Interviewer: What surface does the nanobody cover on this target, a DUF4326 domain-containing protein?

Designer: An alanine-rich helix, the loops flanking it, and part of a second helix with its preceding loop. All structures and binding outcomes here are computational estimates, and none has been measured.

Interviewer: The target sequence is MPAAPATAPHRVQLKRIKGWKMPENTVKIDRTTRWGNPFTPAACGSVAAAVANHAAWMKGALAAPDGAVPPSVEEIRGALRGRHLACWCALNGPCHADLMLKIANGR

The starting nanobody is QVQLVETGGGLVQPGGSLRLSCTASGFTFSTEYMTWYRQAPGKQRELVAVISSNGGYTNYTDSVRGRFTISRDNTKNMVYLQMNSLKPEDTAVYYCNVLTELSWGQGTQVTVSS

Predicted structure:
Amino acid sequence: MPAAPATAPHRVQLKRIKGWKMPENTVKIDRTTRWGNPFTPAACGSVAAAVANHAAWMKGALAAPDGAVPPSVEEIRGALRGRHLACWCALNGPCHADLMLKIANGR
Amino acid sequence: QVQLVETGGGLVQPGGSLRLSCTASGFTFSTEYMTWYRQAPGKQRELVAVISSNGGYTNYTDSVRGRFTISRDNTKNMVYLQMNSLKPEDTAVYYCNVLTELSWGQGTQVTVSS
């Protein structure tokens, strides 16, 4: 039988609740993975500034603190296209996942 | 399709002021954080300022804090950067952007000649 149509890729908030499981078709993109944001809110002064610095880094306009090179558009599409992206950020605030979803699923 | 058009740049003497404007279209402007970046010759682009969707939160890079003010008008889909006490080191092309946009616009040139 064909699989049910997938929902559009979206952000998932990671949770520390007993019994919580990451949904199917979801990739963790927090700082423990290569997809994480190397810019911390503490170093940047806020979550919004950290997300903005991540975006500039992804665009080739800003070097990461540890010299890390951003993943390429091709790498992101190959690994993340069609997948939900999980991070700790509150869903009602900014997150680097928003840009990563756009890159992975845009043309 | 997202479009961001920067205007208001120009030539100004040290200590002068300029107001940059950014016209936004192609997305729901009122729900997005907006940013200004700048790029001086031979340097990487750097974040200058960020503003939350309702304008209630702003933050600035240290070198411009107290001199530059980011603001927005959600009824006109506009973002502004008021630049006071300009210094030669503020010379750069200035870009606005939305956090979820990968590409850059043309920007607007600011030149502060000593």
């Amino acid at each position: 039988m064909p699989a049910a149509p997938a929902t559009a890729p979206h952000r998932v908030q990671l949770k520390r609740i007993k019994g919580w499981k990451m949904p199917e078709n979801t990739v963790k993109i927090d700082r423990t993975t290569r997809w994480g944001n190397p810019f911390t809110p503490a170093a940047c002064g806020s979550v919004a500034a950290a997300v903005a610095n991540h975006a500039a880094w992804m665009k080739g306009a800003l070097a990461a603190p540890d010299g890390a090179v951003p993943p390429s558009v091709e790498e992101i599409r190959g690994a993340l296209r069609g997948r939900h992206l999980a991070c700790w950020c509150a869903l009602n605030g900014p997150c680097h996942a928003d840009l990563m979803l756009k890159i992975a699923n845009g043309r | 399709q997202v479009q961001l058009v920067e205007t208001g740049g120009g030539l100004v003497q040290p200590g002068g002021s300029l107001r940059l404007s950014c016209t936004a279209s192609g997305f729901t402007f009122s729900t997005e954080y907006m940013t200004w970046y700048r790029q001086a010759p031979g340097k990487q682009r750097e974040l200058v300022a960020v503003i939350s969707s309702n304008g209630g939160y702003t933050n600035y890079t240290d070198s411009v804090r107290g001199r530059f003010t980011i603001s927005r008008d959600n009824t006109k889909n506009m973002v502004y950067l008021q630049m006071n006490s300009l210094k030669p080191e503020d010379t750069a092309v200035y870009y606005c952007n939305v956090l979820t946009e990968l590409s850059w616009g043309q920007g607007t040139q600011v030149t502060v000649s000593s």

With residues numbered sequentially along each chain, not by an antibody scheme, how do they meet?

Designer: The binder's framework residues Y37, L47 and W104 lie along the target helix spanning A49 to K59, while its Q44 and R45 hydrogen-bond to the backbone of the following loop. Its CDR1 reaches target A48 and P94, and its CDR3 extends to the second helix, at D98, K102 and I103. Each candidate is compared with the incumbent, the best design so far.

Interviewer: Take Y33N in CDR1 together with L102I in CDR3.

Designer: The pair is predicted to bind worse. Originally, binder Y33 rests against target A48 and P94, and binder L102 against target I103. The candidate has no reliable placement, and the effects of the two edits cannot be separated.

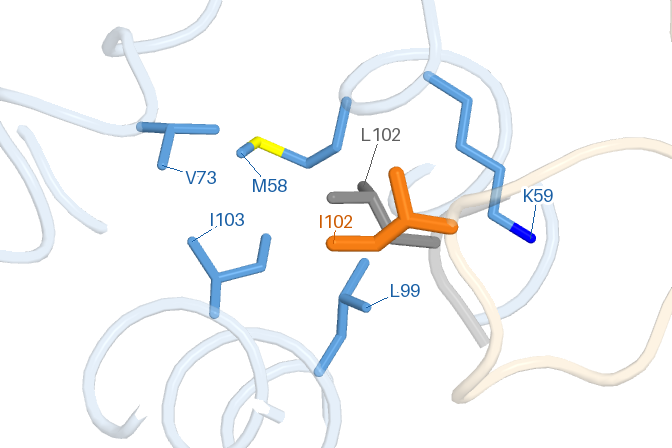
Binder edit L102I near target M58, K59, V73, L99 and I103, with the old side chain gray, the new one orange and target residues blue. Throughout, dashed lines are the polar contacts of just the one model drawn; the text goes by what most predictions agree on, which may be fewer bonds.

Interviewer: What about Y33R alone?

Designer: This is a poorer predicted binder, again without a trustworthy pose. Target A48 and P94 offer a nonpolar surface, which probably suits an aromatic ring better than a flexible, charged arginine.

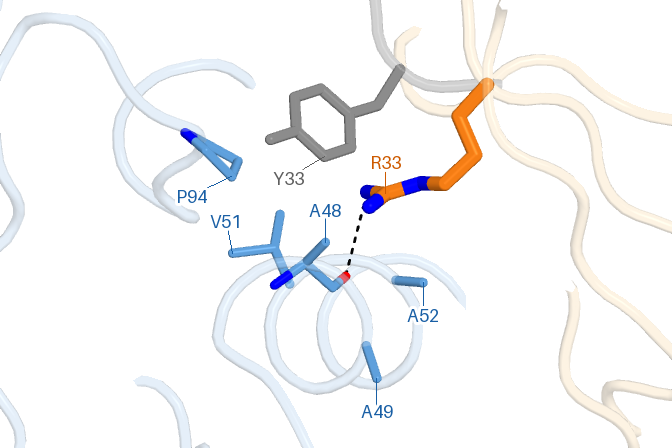
Binder edit Y33R beside target A48, V51, A52 and P94.

Interviewer: What does N97D do in CDR3?

Designer: The modelled interface improves greatly. The asparagine only grazes target K59, whereas aspartate, nearly the same shape but negatively charged, forms a salt bridge with it. Binder Y37 also settles against target A52. The charge pairing is the likely cause, and this candidate becomes the incumbent.

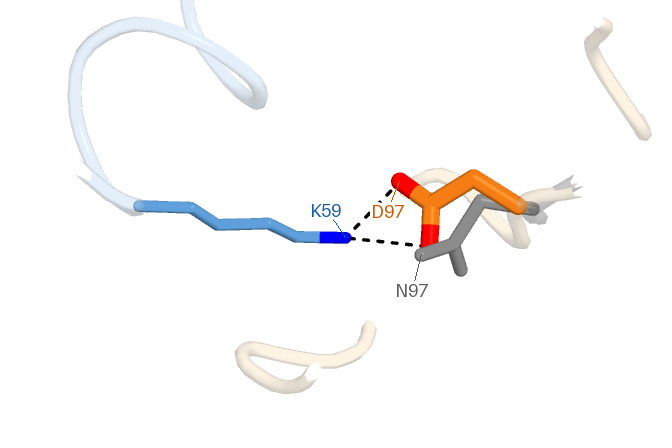
Binder edit N97D with target K59.

Interviewer: And L99E, in the same loop?

Designer: It is predicted to bind far worse. The binder's leucine covers target V51 and A52, and with glutamate no dependable pose emerges. Those target side chains cannot compensate a charge, so burying one there is probably costly.

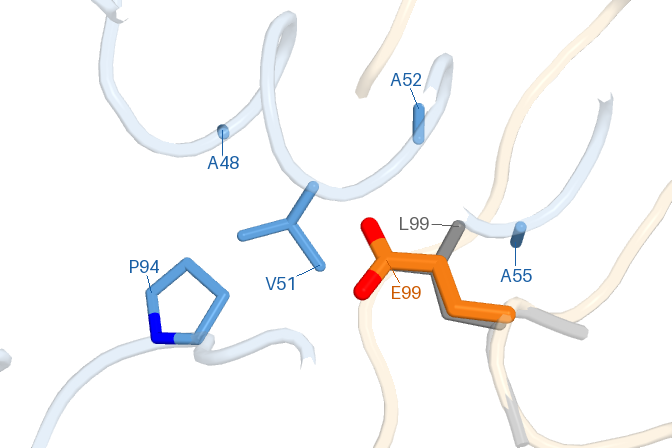
Binder edit L99E near target V51, A52, A55 and P94.

Interviewer: How does its neighbor T100I fare?

Designer: The modelled interface deteriorates. Threonine sits against target D98, while isoleucine gives up that contact and merely brushes target L99 and K102. A small polar residue seems better matched to this charged edge than a larger hydrophobic one.

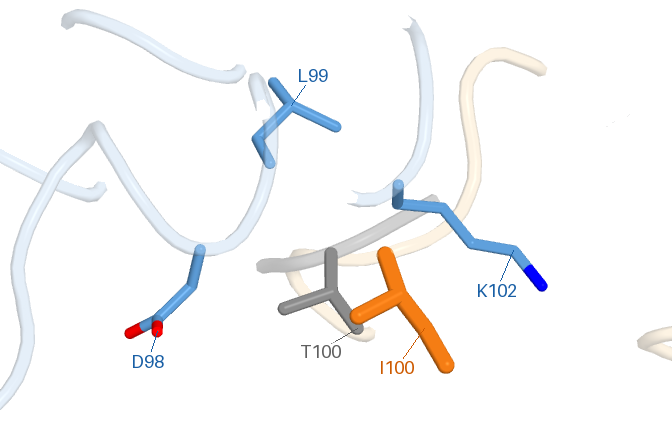
Binder edit T100I with target D98, L99 and K102.

Interviewer: What happens with L99N?

Designer: Predicted binding is essentially unchanged. Asparagine keeps the contact with target A52 but not V51, and binder L47 also loses touch with A52. Evidently a compact, neutral polar group is tolerated here. The incumbent keeps its leucine.

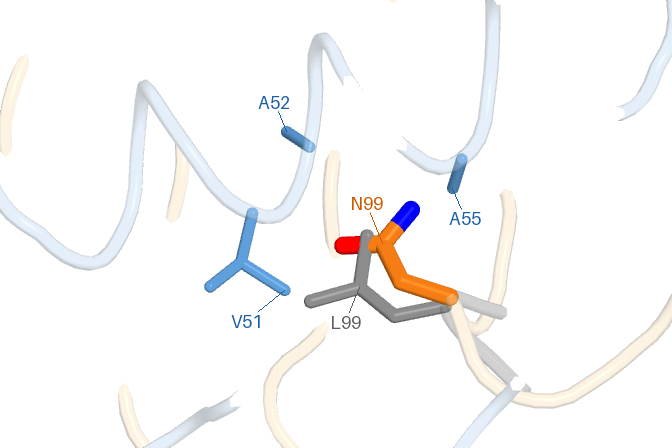
Binder edit L99N beside target V51, A52 and A55.

Interviewer: Consider L102G.

Designer: That makes a much poorer predicted binder. Leucine nestles against target L99 and I103, whereas glycine has no side chain and only skims target K59. Binder V98 gains a backbone hydrogen bond to K59, but binder Y37 loosens against target A52, and binder R45 loses its backbone bond and packing with target A61. The leucine may help seat the whole nanobody.

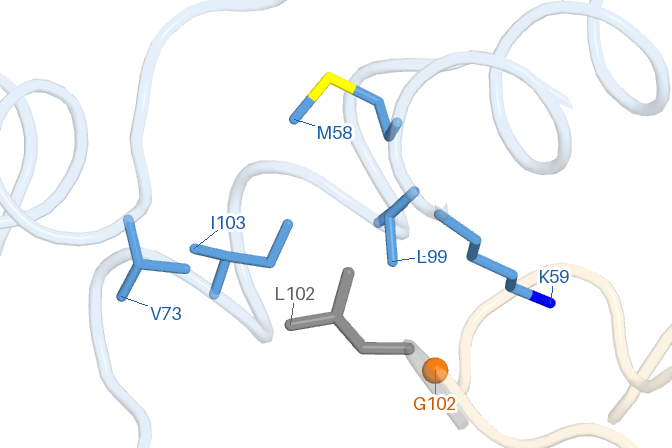
Binder edit L102G among target M58, K59, V73, L99 and I103.

Interviewer: Suppose Y33M is combined with S103E in CDR3.

Designer: The modelled interface deteriorates sharply. Methionine touches target A48 as well as P94, which the incumbent's tyrosine contacts. Serine's faint contact with target K59 gives way to a glutamate with no consistent partner, and binder V98 gains a backbone bond to K59. These contacts do not explain such a drop, and neither edit can be singled out.

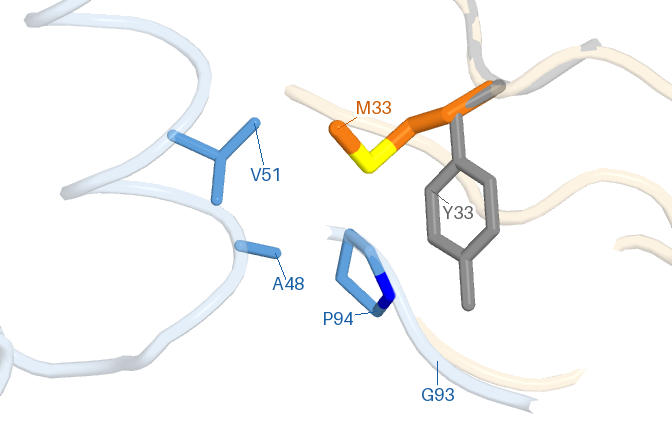
Binder edit Y33M near target A48, V51, G93 and P94.

Interviewer: What about Y33I with L102V?

Designer: Together they are predicted to bind much worse. The residues that meet target P94 and the target's L99 and I103 both become smaller and beta-branched, and no convincing pose results. Poorer shape matching at either site could be responsible.

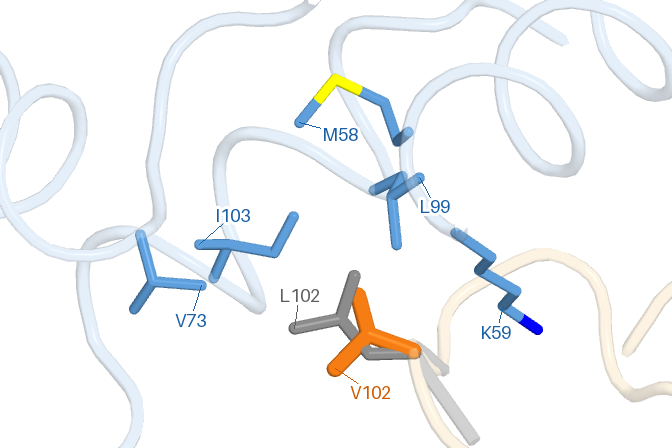
Binder edit L102V among target M58, K59, V73, L99 and I103.

Interviewer: How does D97Y compare?

Designer: Predicted binding is far worse, and the complex cannot be placed with confidence. Tyrosine removes the charge that pairs with target K59 and adds a bulky ring. Both changes may matter.

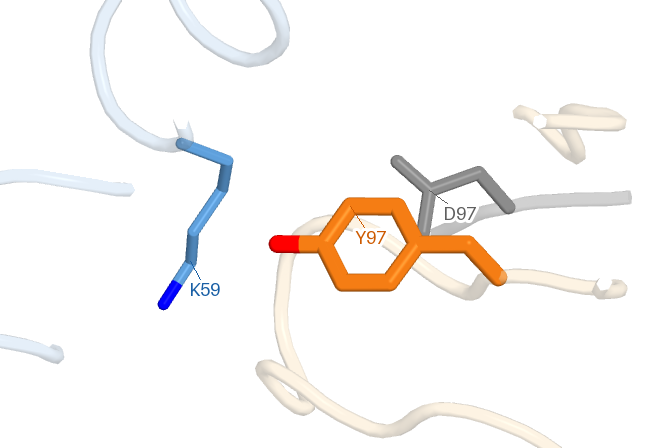
Binder edit D97Y with target K59.

Interviewer: And Y33L by itself?

Designer: It yields a far poorer predicted binder. Leucine still meets target P94, and binder V98 gains a backbone bond to target K59. However, binder Y37 and L99 lose packing against target A52, and binder T100 leaves target D98. Hydrophobicity alone appears insufficient, and the tyrosine's shape may keep neighboring contacts aligned.

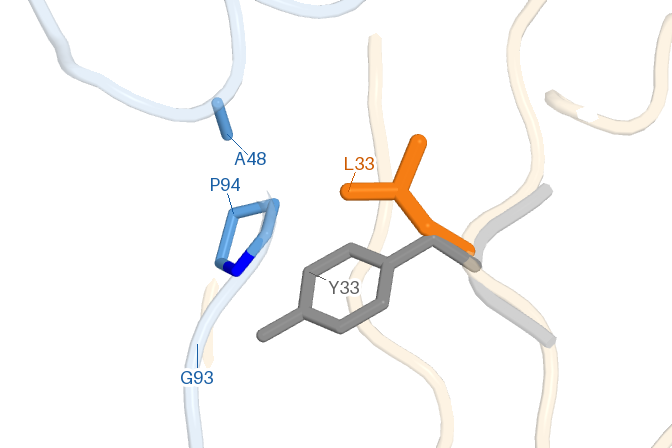
Binder edit Y33L beside target A48, G93 and P94.

Interviewer: What does Y33Q give?

Designer: The modelled interface deteriorates markedly. Tyrosine's packing against target P94 is replaced by glancing contacts with A48, V51, A52 and P94. Binder Q44 and R45 lose their bonds to the backbone of target A63 and A61, and binder L47 leaves target A49. A flexible amide seems a poor substitute for a flat ring against proline.

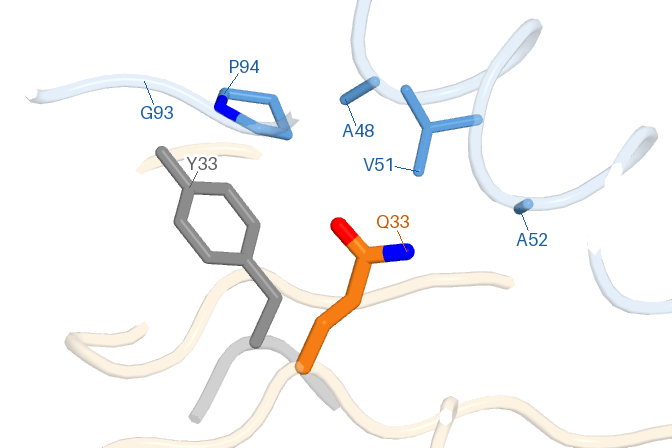
Binder edit Y33Q near target A48, V51, A52 and P94.

Interviewer: Nearby in CDR1, what about T35V?

Designer: This candidate is predicted to bind better and becomes the incumbent, carrying N97D along. Both side chains only graze target A52, so the contacts do not explain the gain. Valine replaces a hydroxyl with a methyl, which may suit the nonpolar surroundings.

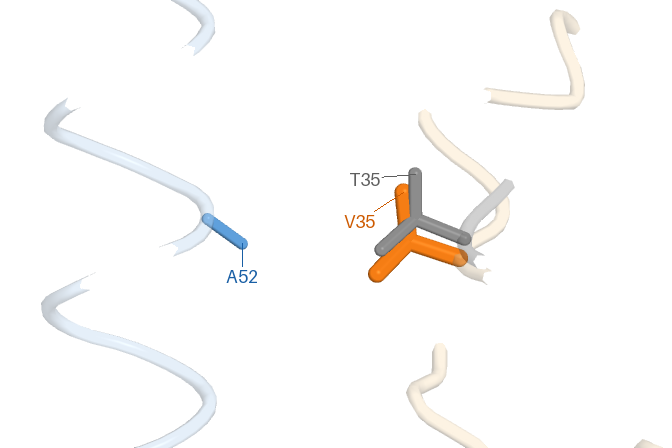
Binder edit T35V with target A52.

Interviewer: Take D97N together with L102I.

Designer: The result is a poorer predicted binder. The salt bridge to target K59 becomes a hydrogen bond, while isoleucine keeps leucine's contacts with target L99 and I103, and binder Y33 picks up target A48. The earlier N97D result points toward the lost charge, although L102I may contribute.

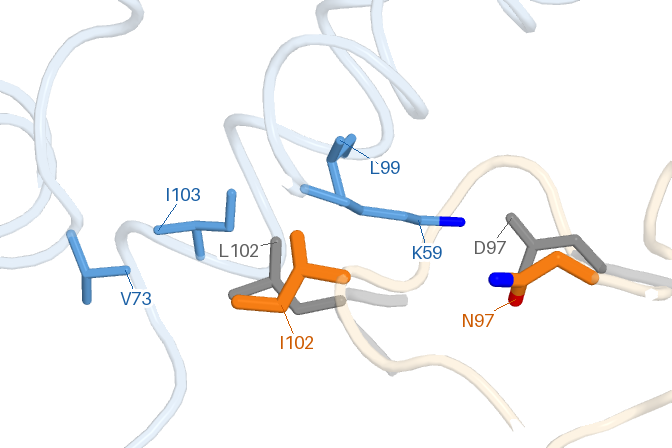
Binder edits L102I and D97N with target K59, V73, L99 and I103.

Interviewer: What comes of V98S in CDR3?

Designer: The modelled interface is about as good as before. Either side chain has only marginal contact with target K59. Binder E32 gains a salt bridge to target K102, and binder T100 bonds to and leans against that lysine, yet these additions bring no net benefit. Valine stays.

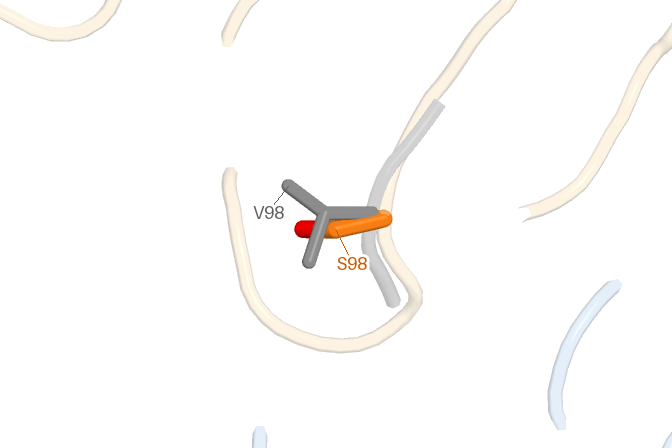
Binder edit V98S, with no target residue close enough to be drawn.

Interviewer: And L99F?

Designer: It is predicted to bind worse. Phenylalanine retains target V51 and A52 and also reaches P94. Binder T100 gains contact with target K102, while binder E101 loses its salt bridge to it. The rigid ring may be too bulky to fit without shifting the loop.

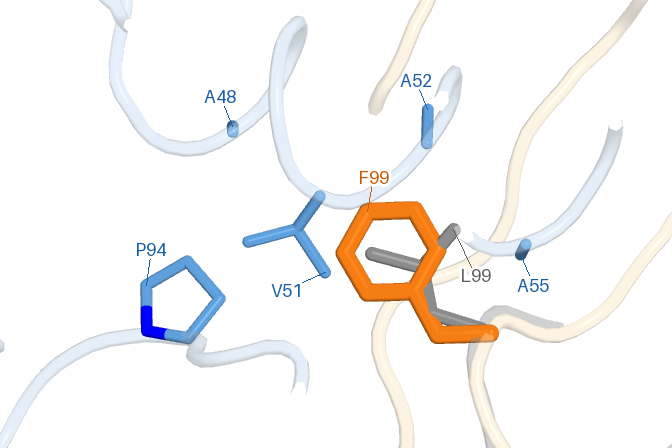
Binder edit L99F near target V51, A52, A55 and P94.

Interviewer: How about L99M with E101D, both in CDR3?

Designer: The modelled interface improves, and both edits join the incumbent. Methionine covers target V51 and A52 as leucine does. Aspartate keeps the backbone hydrogen bond to target K59 but lacks glutamate's salt bridge to target K102, and binder L102 gains contact with K59. Methionine's flexibility or the shorter acid might let the loop settle, but neither can be credited separately.

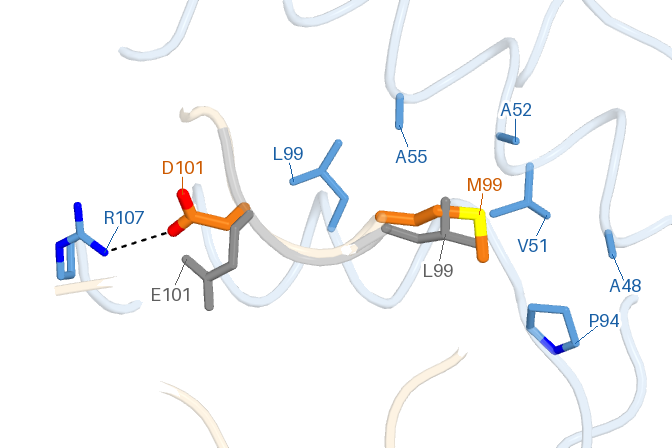
Binder edits L99M and E101D with target V51, A52, A55, P94, L99 and R107.

Interviewer: What does M99Y do?

Designer: It makes a much poorer predicted binder. Tyrosine keeps target V51, reaches P94 and hydrogen-bonds to target D98, but abandons A52. Binder V35 closes on A52, while binder L102 loses target K59. As with phenylalanine, the ring probably crowds this site, and the new hydrogen bond does not compensate.

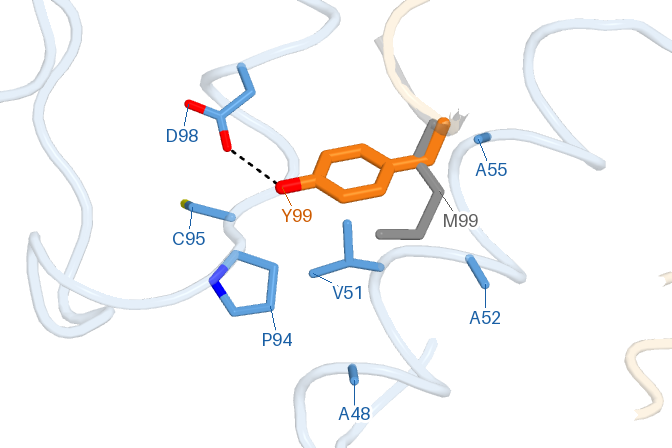
Binder edit M99Y near target V51, A52, P94 and D98.

Interviewer: Which design comes out best overall?

Designer: The one carrying T35V, N97D, L99M and E101D. It is predicted to bind far better than the starting nanobody, with a confidently modelled interface.

Its sequence is QVQLVETGGGLVQPGGSLRLSCTASGFTFSTEYMVWYRQAPGKQRELVAVISSNGGYTNYTDSVRGRFTISRDNTKNMVYLQMNSLKPEDTAVYYCDVMTDLSWGQGTQVTVSS

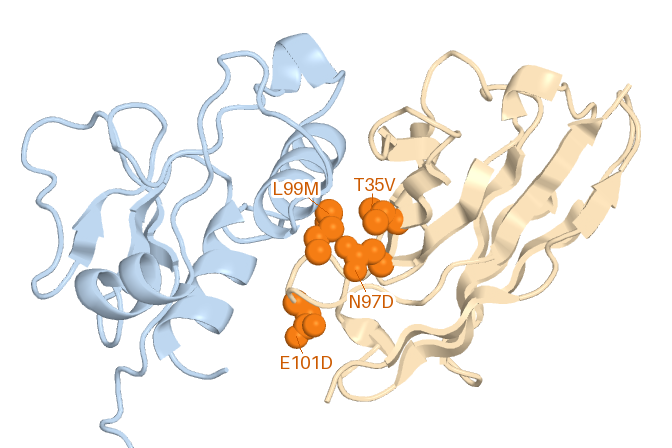
The whole final complex, with the target pale blue, the binder pale orange and side chains that differ from the start as orange spheres.

Interviewer: So what does this target want from a binder?

Designer: The predictions favor close nonpolar coverage of the alanine-rich helix, with a negative charge beside target K59. Binder D97 supplies that charge, and binder D101 and S103 add backbone hydrogen bonds to the same lysine. Framework Y37, L47 and W104 cover the helix, while Q44 and R45 hold the following loop, though no candidate edits these five.

Among the binder's other positions, the predictions favor tyrosine at 33 against target A48 and P94, valine at 35, threonine at 100 beside target D98, and leucine at 102 against target M58, K59 and I103. Position 99 suits a neutral, nonaromatic side chain over target V51 and A52: leucine and asparagine are comparable, and methionine is favored in combination with D101.

They disfavor replacing the ring at binder position 33, removing the charge at 97, putting glutamate or an aromatic at 99, using isoleucine at 100, and stripping the side chain from 102. Extra contacts with target K102 do not by themselves signal a better predicted binder.